# Mutations in a nanobody directed at an M48 family metallopeptidase

The binder covers a surface of an M48 family metallopeptidase from Caldilineaceae formed by a proline-rich loop, a short glycine-containing turn and neighbouring helices. Nonpolar side chains make up much of this surface, with charged residues scattered among them. The binder is a nanobody (VHH) of 119 residues, and both chains are numbered sequentially, without an antibody numbering scheme.

Target sequence: MTSSIHTLHFGDTAIEYTLIYAARKTLAIHVHPDRSVTVKAPAGSDFAALPPRQPPRRYVSGESFWYLGRHYRLKVSEGEREWVKLTRGYLEVTTPNKANTAYVQAQVEAWLRRQAQRHFHERVAALLPRFKPLALPEPELAVRAMKSRWGSCTGKGKITLNLHLMRAPKPCVDYVVVHELCHLVELNHGKGFYALMDRVMPDWRKRREELKQVEITQTTKYVIVNRQKIGKTMDELTTLWNENHPLDPIS

Starting binder sequence: QVQLQESGGGLVQAGGSLRLSCAASGTDFSSGVFGWYRQAPGKQREWVAGIFPGGGARYADFVKGRFTISRDNAKNTVFLQMNSLKPEDTAVYYCNRISAEYFFDGGPWGKGTQVTVSS

Computed backbone of the complex, before any changes:
Amino acid sequence: MTSSIHTLHFGDTAIEYTLIYAARKTLAIHVHPDRSVTVKAPAGSDFAALPPRQPPRRYVSGESFWYLGRHYRLKVSEGEREWVKLTRGYLEVTTPNKANTAYVQAQVEAWLRRQAQRHFHERVAALLPRFKPLALPEPELAVRAMKSRWGSCTGKGKITLNLHLMRAPKPCVDYVVVHELCHLVELNHGKGFYALMDRVMPDWRKRREELKQVEITQTTKYVIVNRQKIGKTMDELTTLWNENHPLDPIS
Amino acid sequence: QVQLQESGGGLVQAGGSLRLSCAASGTDFSSGVFGWYRQAPGKQREWVAGIFPGGGARYADFVKGRFTISRDNAKNTVFLQMNSLKPEDTAVYYCNRISAEYFFDGGPWGKGTQVTVSS
């Protein structure tokens, strides 16, 4: 079974989808909870005759950058010193060659990972005392980029937080932290889990709703070229994709 | 209903060792987070150590390096090995399963086991 990635452009919206040819008679379109899209087409059909044009995400001056719920713009300057700092309205990057956008990307990602380590450790330390009546042991914390969830925890007391959570407003970060701390006590989302959430963070439902507006993966919009032969199918894909916008689950 | 039975306490000289045991029943032991706590006369109960279902252990700063928490899921038992005991370790020691129910209802506590460390 062979798969390929394609991008649909509809108005000013780009929708990425995975195309799979399989032994089947009909076309199937699946829109997953993380808003990813899978298209399964009959083997031997001419569904995707042209490759998509997917420009790489650029790391150039003027691009939007979300950090803890606030909007910034990237400001890339050339210089001998390598420097990444957050200023009013800007994420400033000084780099030897601003045309080397892969290197600028690496600088920004390394900076973001350092900020995430600092902020997430601070928030765990600040929120853990809310569990004081339980004397909950301090968890081990890891930070990783994840595609489908904001956080996870293991039976050994390790909490992993998604690097991309650093795009979300601070109250949403705290919600995910508390959610994972509650999983150290209550493994499933039963009555005990929600009772604990209500006690530790009474407004958690509001924060969860706000978090739904934040994408787990910040995807650069893409433009599809030459997809004219799948017009009706693309209308269906676009409809399904749009209907999935208000239903972004958390872990 | 969770039932907890602590044992293994006693009188010991400073620098000595004790091993506490906590037998738990009425709960799914293998999925639980368990802790040891202590309470000296006139003081609040304080956390000593904790252990996650997968065996990850954590310790309060005042006992790190001297105490070891462990668990035996086959015997539904949590242990606290206490070495290099000091007079300030004198207290009644309790175990407990950490749960949301404890947060609201004060939790089920056993009778505890007395540890007395003489100078």

All structures and effects on binding described here come from computation, and none from experiment.

In the starting model, the binder's framework residue W47 lies against target A135 and P137. In CDR2, F52 contacts target P137, K156, G157 and L184, while G54 and R58 form hydrogen bonds to the backbone of target G155 and E138, respectively. CDR3 places I98, A100, F103 and F104 over target L134 and the adjoining helices. Each round mutates the running best, initially the starting design, and is compared with it.

## Round 1: S31T and D105K

The computed result for S31T with D105K is tighter binding to the target. In CDR1, S31 has no stable target contact, whereas T31, larger by a methyl group, grazes target G155. CDR3 position 105 reverses its charge but makes no lasting contact in either form.

CDR2 also shifts. Binder F52 exchanges target K156 for E138 and P139, P53 picks up K156, and G54 loses its backbone hydrogen bond to target G155. This resettling may contribute to the gain, but the two mutations cannot be credited separately. Both are carried forward in the new running best.

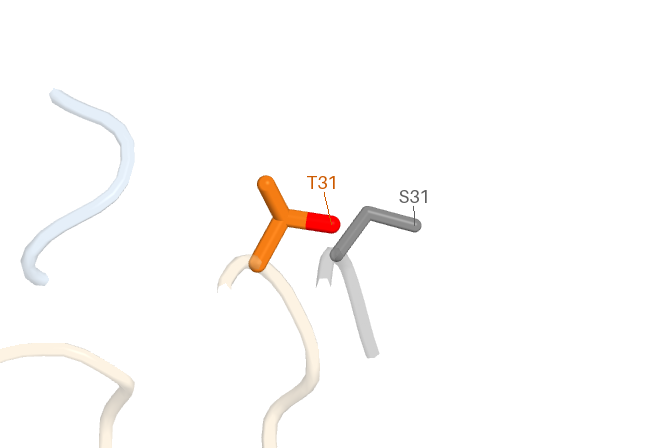
S31T is shown with the old side chain in gray and the new one in orange; target residues, blue in these close-ups, are too distant to be drawn here. These views use one predicted model apiece and draw its polar contacts as dashes; only those that persist from model to model count as bonds in the text.

## Round 2: S99G

S99G in the binder, compared with the running best, produces looser predicted binding. S99 in CDR3 only brushes target L134, V185 and E186, and the glycine variant cannot be placed reliably on the target. Glycine allows more backbone freedom, so it may unsettle the loop between the contact residues I98 and A100. Serine is retained.

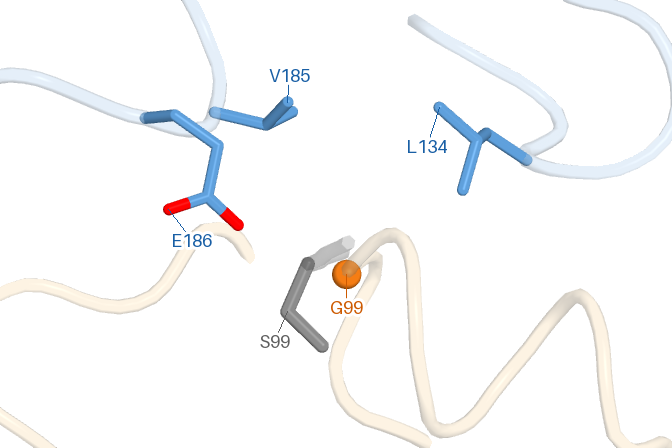
S99G is shown beside target L134, V185 and E186.

## Round 3: P53L

Given P53L, the variant is expected to fall short of the running best in binding the target. P53 in CDR2 rests against target G155 and K156, while leucine leaves the binder's position uncertain. One plausible reading is that leucine projects too far for so close an approach to the target's turn. Proline stays.

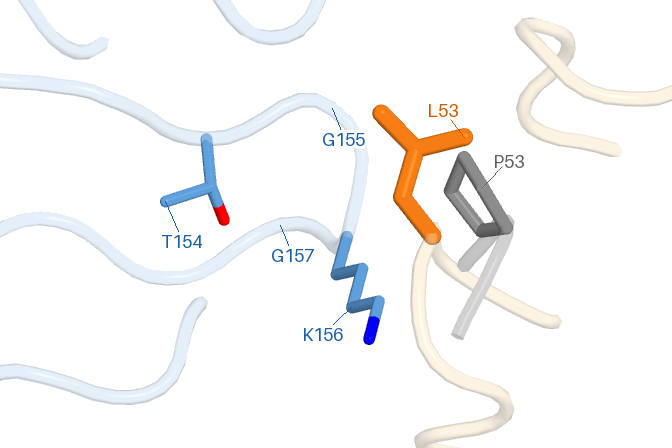
P53L is shown near target T154, G155, K156 and G157, with the variant laid onto the earlier design's pose.

## Round 4: F52Y

If we introduce F52Y, predicted binding holds about steady. F52 contacts target P137, E138, P139 and L184. Tyrosine keeps P137 and L184, trades the other two for K156 and G157, and forms a hydrogen bond to the backbone of P137.

Elsewhere in the binder, W47 gains target P137 and G54 recovers its hydrogen bond to G155, but P53 loses K156 and I98 loses L136. The gains and losses appear to cancel, so an additional hydrogen bond need not bring a net benefit. The running best keeps F52.

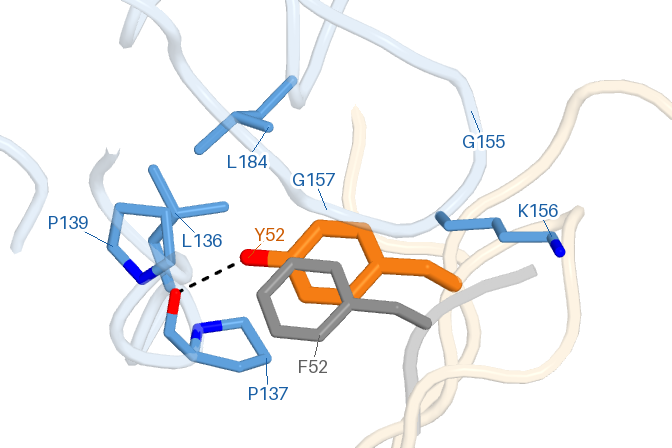
F52Y is shown among target L136, P137, P139, G155, K156, G157 and L184.

## Round 5: T31S and F103L

After T31S and F103L, the binder is predicted to bind more loosely. F103 in CDR3 spans target F131, P133, L134, L196 and R199, a largely nonpolar patch well suited to an aromatic ring. The smaller leucine no longer reaches F131 or L196.

The return to S31 removes the light contact with target G155, and the contacts that binder F52 and P53 gained in round 1 also disappear. Either mutation could account for the decline, and neither is kept.

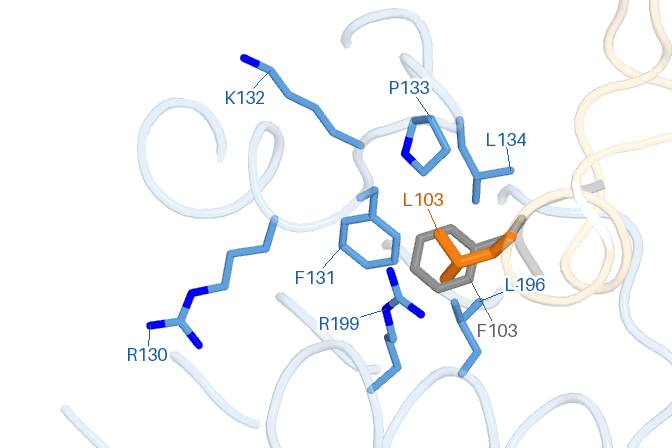
F103L is shown with target R130, F131, K132, P133, L134, L196 and R199.

## Round 6: S99T

Modelled binding affinity following S99T turns out lower. Threonine skims target L134, V185 and E186 just as serine does, so the contacts do not explain the loss. Both removing and enlarging this side chain are unfavourable, which suggests that serine suits the local shape of CDR3. S99 remains.

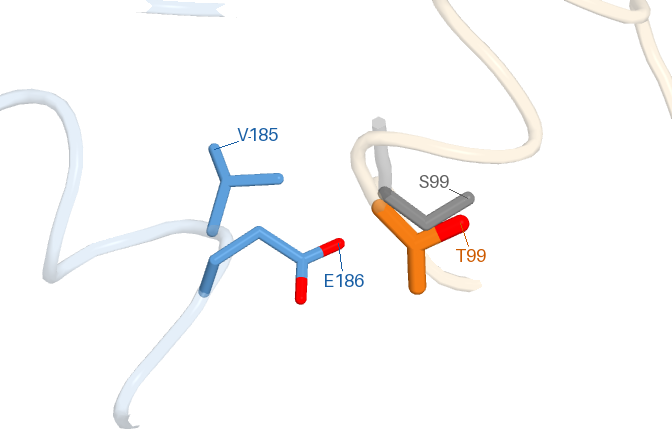
S99T is shown next to target V185 and E186.

## Round 7: A57T and K105D

For A57T with K105D, the calculation gives much weaker binding to the target. Neither A57 in CDR2 nor K105 in CDR3 contacts the target consistently, and the double mutant has no dependable docked structure, leaving the loss without a direct explanation.

K105D undoes the charge reversal of round 1, so both results are compatible with a preference for lysine. However, position 105 changes alongside another residue each time, and A57T could be responsible here. Both mutations are discarded.

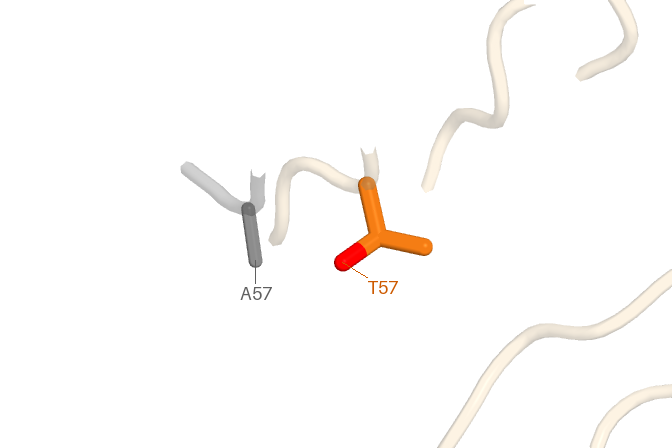
A57T is shown with no target residue near enough to be drawn.

## Round 8: F103G

Relative to the running best, F103G produces far looser predicted binding. It removes the whole side chain that covers target F131, P133, L134, L196 and R199, and the model no longer settles on a binding position. This single mutation points to F103 as a major anchor, consistent with the reduced coverage by leucine in round 5. F103 is retained.

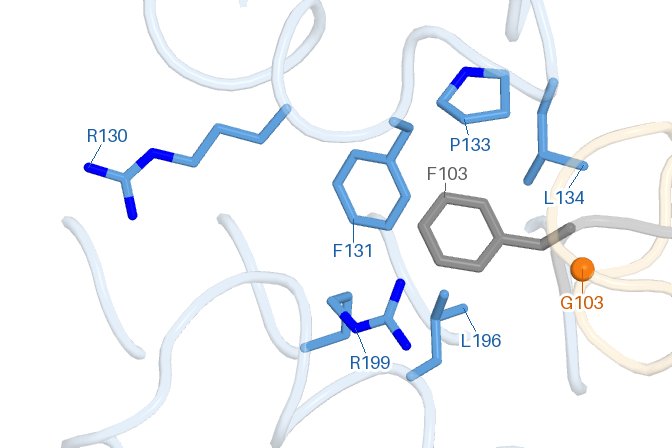
F103G is shown against target R130, F131, P133, L134, L196 and R199, with the variant superimposed on the earlier design's pose.

## Round 9: F52M and F103W

Given F52M and F103W, the variant is expected to roughly equal the running best in binding the target. M52 preserves the contacts with target P137, P139 and L184 and exchanges E138 for G157. W103 keeps all of the phenylalanine's partners and extends to target V200.

Both positions remain large and hydrophobic, which probably explains the tolerance, although a gain at one could mask a loss at the other. The running best is unchanged.

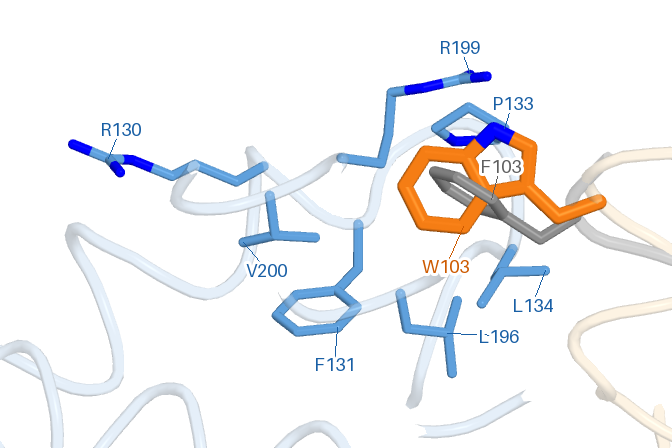
F103W is shown with target R130, F131, P133, L134, L196, R199 and V200.

## Round 10: A100M

With A100M introduced, the model predicts much looser binding. A100 in CDR3 sits against target E186 and G192, and its backbone forms a hydrogen bond to E186. The methionine variant yields no trustworthy arrangement of the complex. Because G192 has no side chain, the binder can come close to the target helix here, and a long methionine probably does not fit. The mutation is dropped.

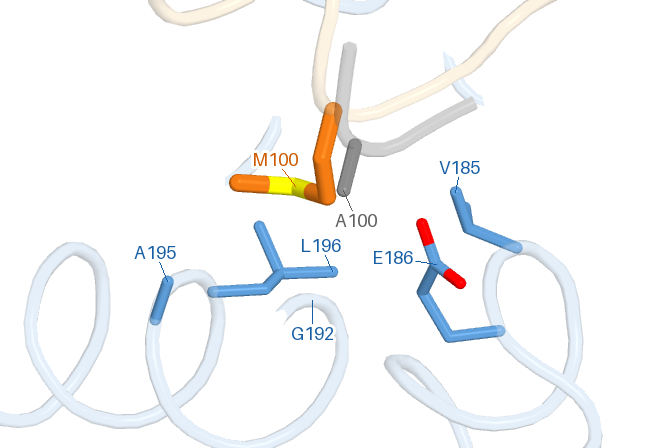
A100M is shown near target V185, E186, G192, A195 and L196.

## Round 11: A100G

After A100G, the binder likely binds more loosely, though the predicted loss is smaller than with methionine. Again, no well-defined complex emerges. Glycine removes the methyl group that meets target E186 and G192 and makes the loop more flexible. The site therefore seems to need some side-chain volume despite its limited room. The running best keeps A100.

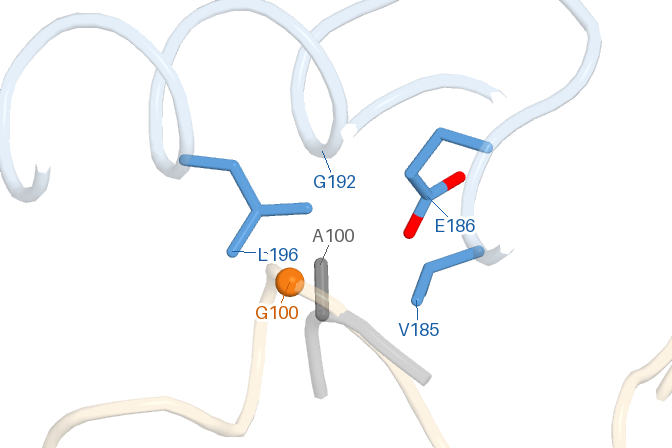
A100G is shown near target V185, E186, G192 and L196.

## Round 12: P53T

Predicted affinity following P53T is essentially unchanged. In place of proline's contacts with target G155 and K156, T53 forms a backbone-to-backbone hydrogen bond with G155. Binder G54 also bonds to G155, W47 gains P137 and F52 gains K156, while V33 loses P137 and F52 loses E138 and P139.

The proline ring thus appears dispensable. Together with the leucine result, this suggests that compact size matters more at position 53. With no clear gain, P53 stays.

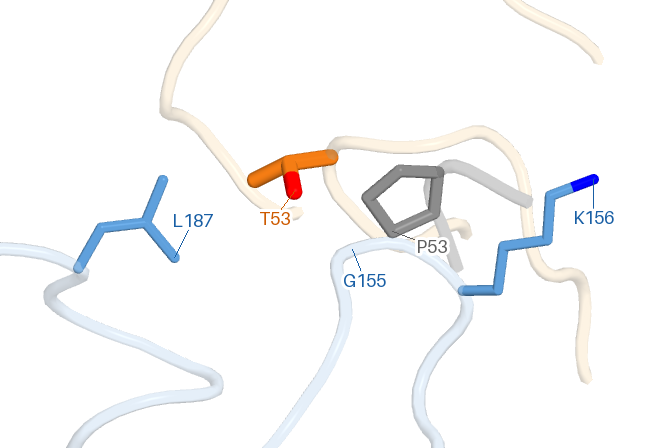
P53T is shown beside target G155, K156 and L187.

## Round 13: A100V

The computed effect of A100V is much tighter binding to the target. Valine contacts the same target residues as alanine, E186 and G192, and the backbone hydrogen bond to E186 is no longer seen. The gain therefore does not come from new partners.

A closer fit is the likely reason. Valine's short, branched side chain may fill a shallow space that glycine leaves empty, alanine only partly occupies and methionine overruns. Branching near the backbone may also stiffen the loop. A100V joins the running best.

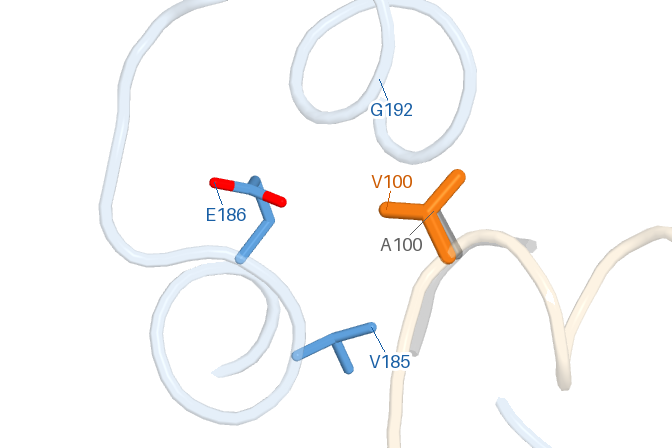
A100V is shown with target V185, E186 and G192.

## Round 14: Y102R

Y102R in the binder, compared with the running best, produces tighter predicted binding. Tyrosine and arginine at this CDR3 position both lie against target L134, so the contacts leave the improvement unexplained. The aliphatic part of arginine can cover a leucine while its charged tip stays solvated, but no salt bridge to the target appears. Y102R is carried forward.

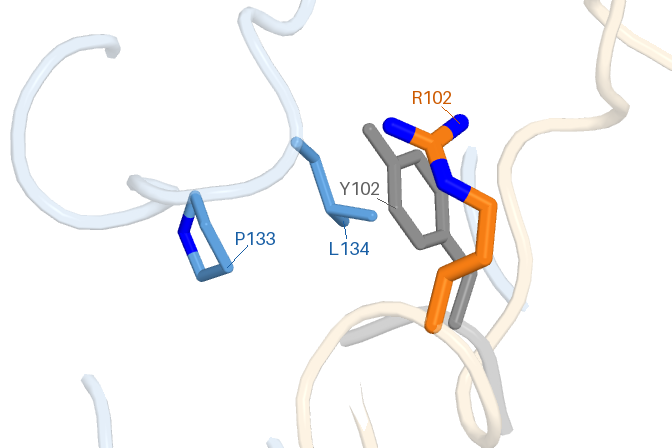
Y102R is shown next to target P133 and L134.

## Round 15: F52D

Given F52D, the variant is expected to fall far short of the running best in binding the target. Aspartate gives up the contacts with target P137, E138, P139 and L184 and only grazes K156. The binder also loses contacts that the running best now makes between T31 and target L187 and between V33 and P137, along with a backbone hydrogen bond from G54 to K156.

Unlike tyrosine or methionine, a short, charged side chain probably cannot cover this proline and leucine surface, and the nearby lysine does not appear to compensate. F52 is retained.

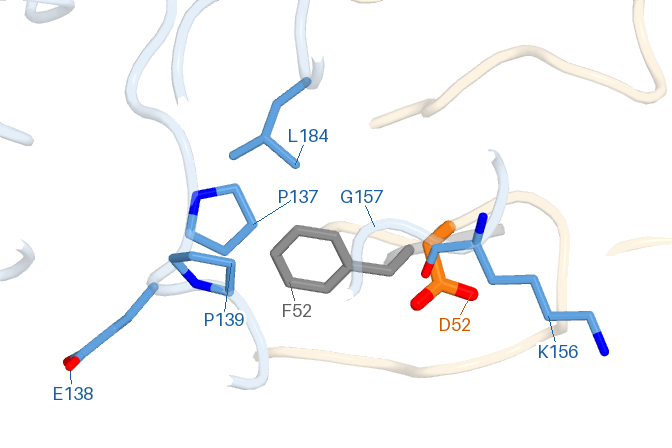
F52D is shown among target P137, E138, P139, K156, G157 and L184.

## Final design

The best design overall is the round 14 variant, which carries S31T, A100V, Y102R and D105K. It is predicted to bind far more tightly than the starting design, and its interface is modelled with confidence.

Final binder sequence: QVQLQESGGGLVQAGGSLRLSCAASGTDFSTGVFGWYRQAPGKQREWVAGIFPGGGARYADFVKGRFTISRDNAKNTVFLQMNSLKPEDTAVYYCNRISVERFFKGGPWGKGTQVTVSS

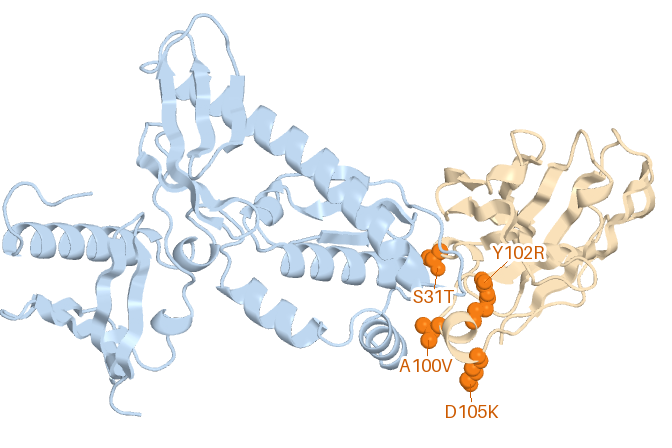
The final complex is shown with the target in pale blue, the binder in pale orange and the side chains that differ from the start as orange spheres.

## What the target wants from a binder

The predictions favor large hydrophobic side chains at two binder positions. Position 52 covers target P137 and L184, where phenylalanine and tyrosine serve about equally. Position 103 needs a broad ring across target F131, P133, L134, L196 and R199. Methionine at 52 and tryptophan at 103 are tolerated as a pair. Binder V33, W47, G54, R58, I98 and F104 add further contacts, but their requirements are untested.

Where the chains approach closely, the predictions favor compact residues: valine at 100 against target E186 and G192, proline or threonine at 53 beside G155, and serine at 99. Arginine is preferred to tyrosine at 102, and T31 with K105 is favored as a combination.

The computed outcomes argue against aspartate at 52, a small residue at 103, long side chains at 53 or 100, glycine at 99 or 100, threonine at 99, and A57T combined with K105D. Overall, they favor covering the target's nonpolar patches with side chains matched to the available space.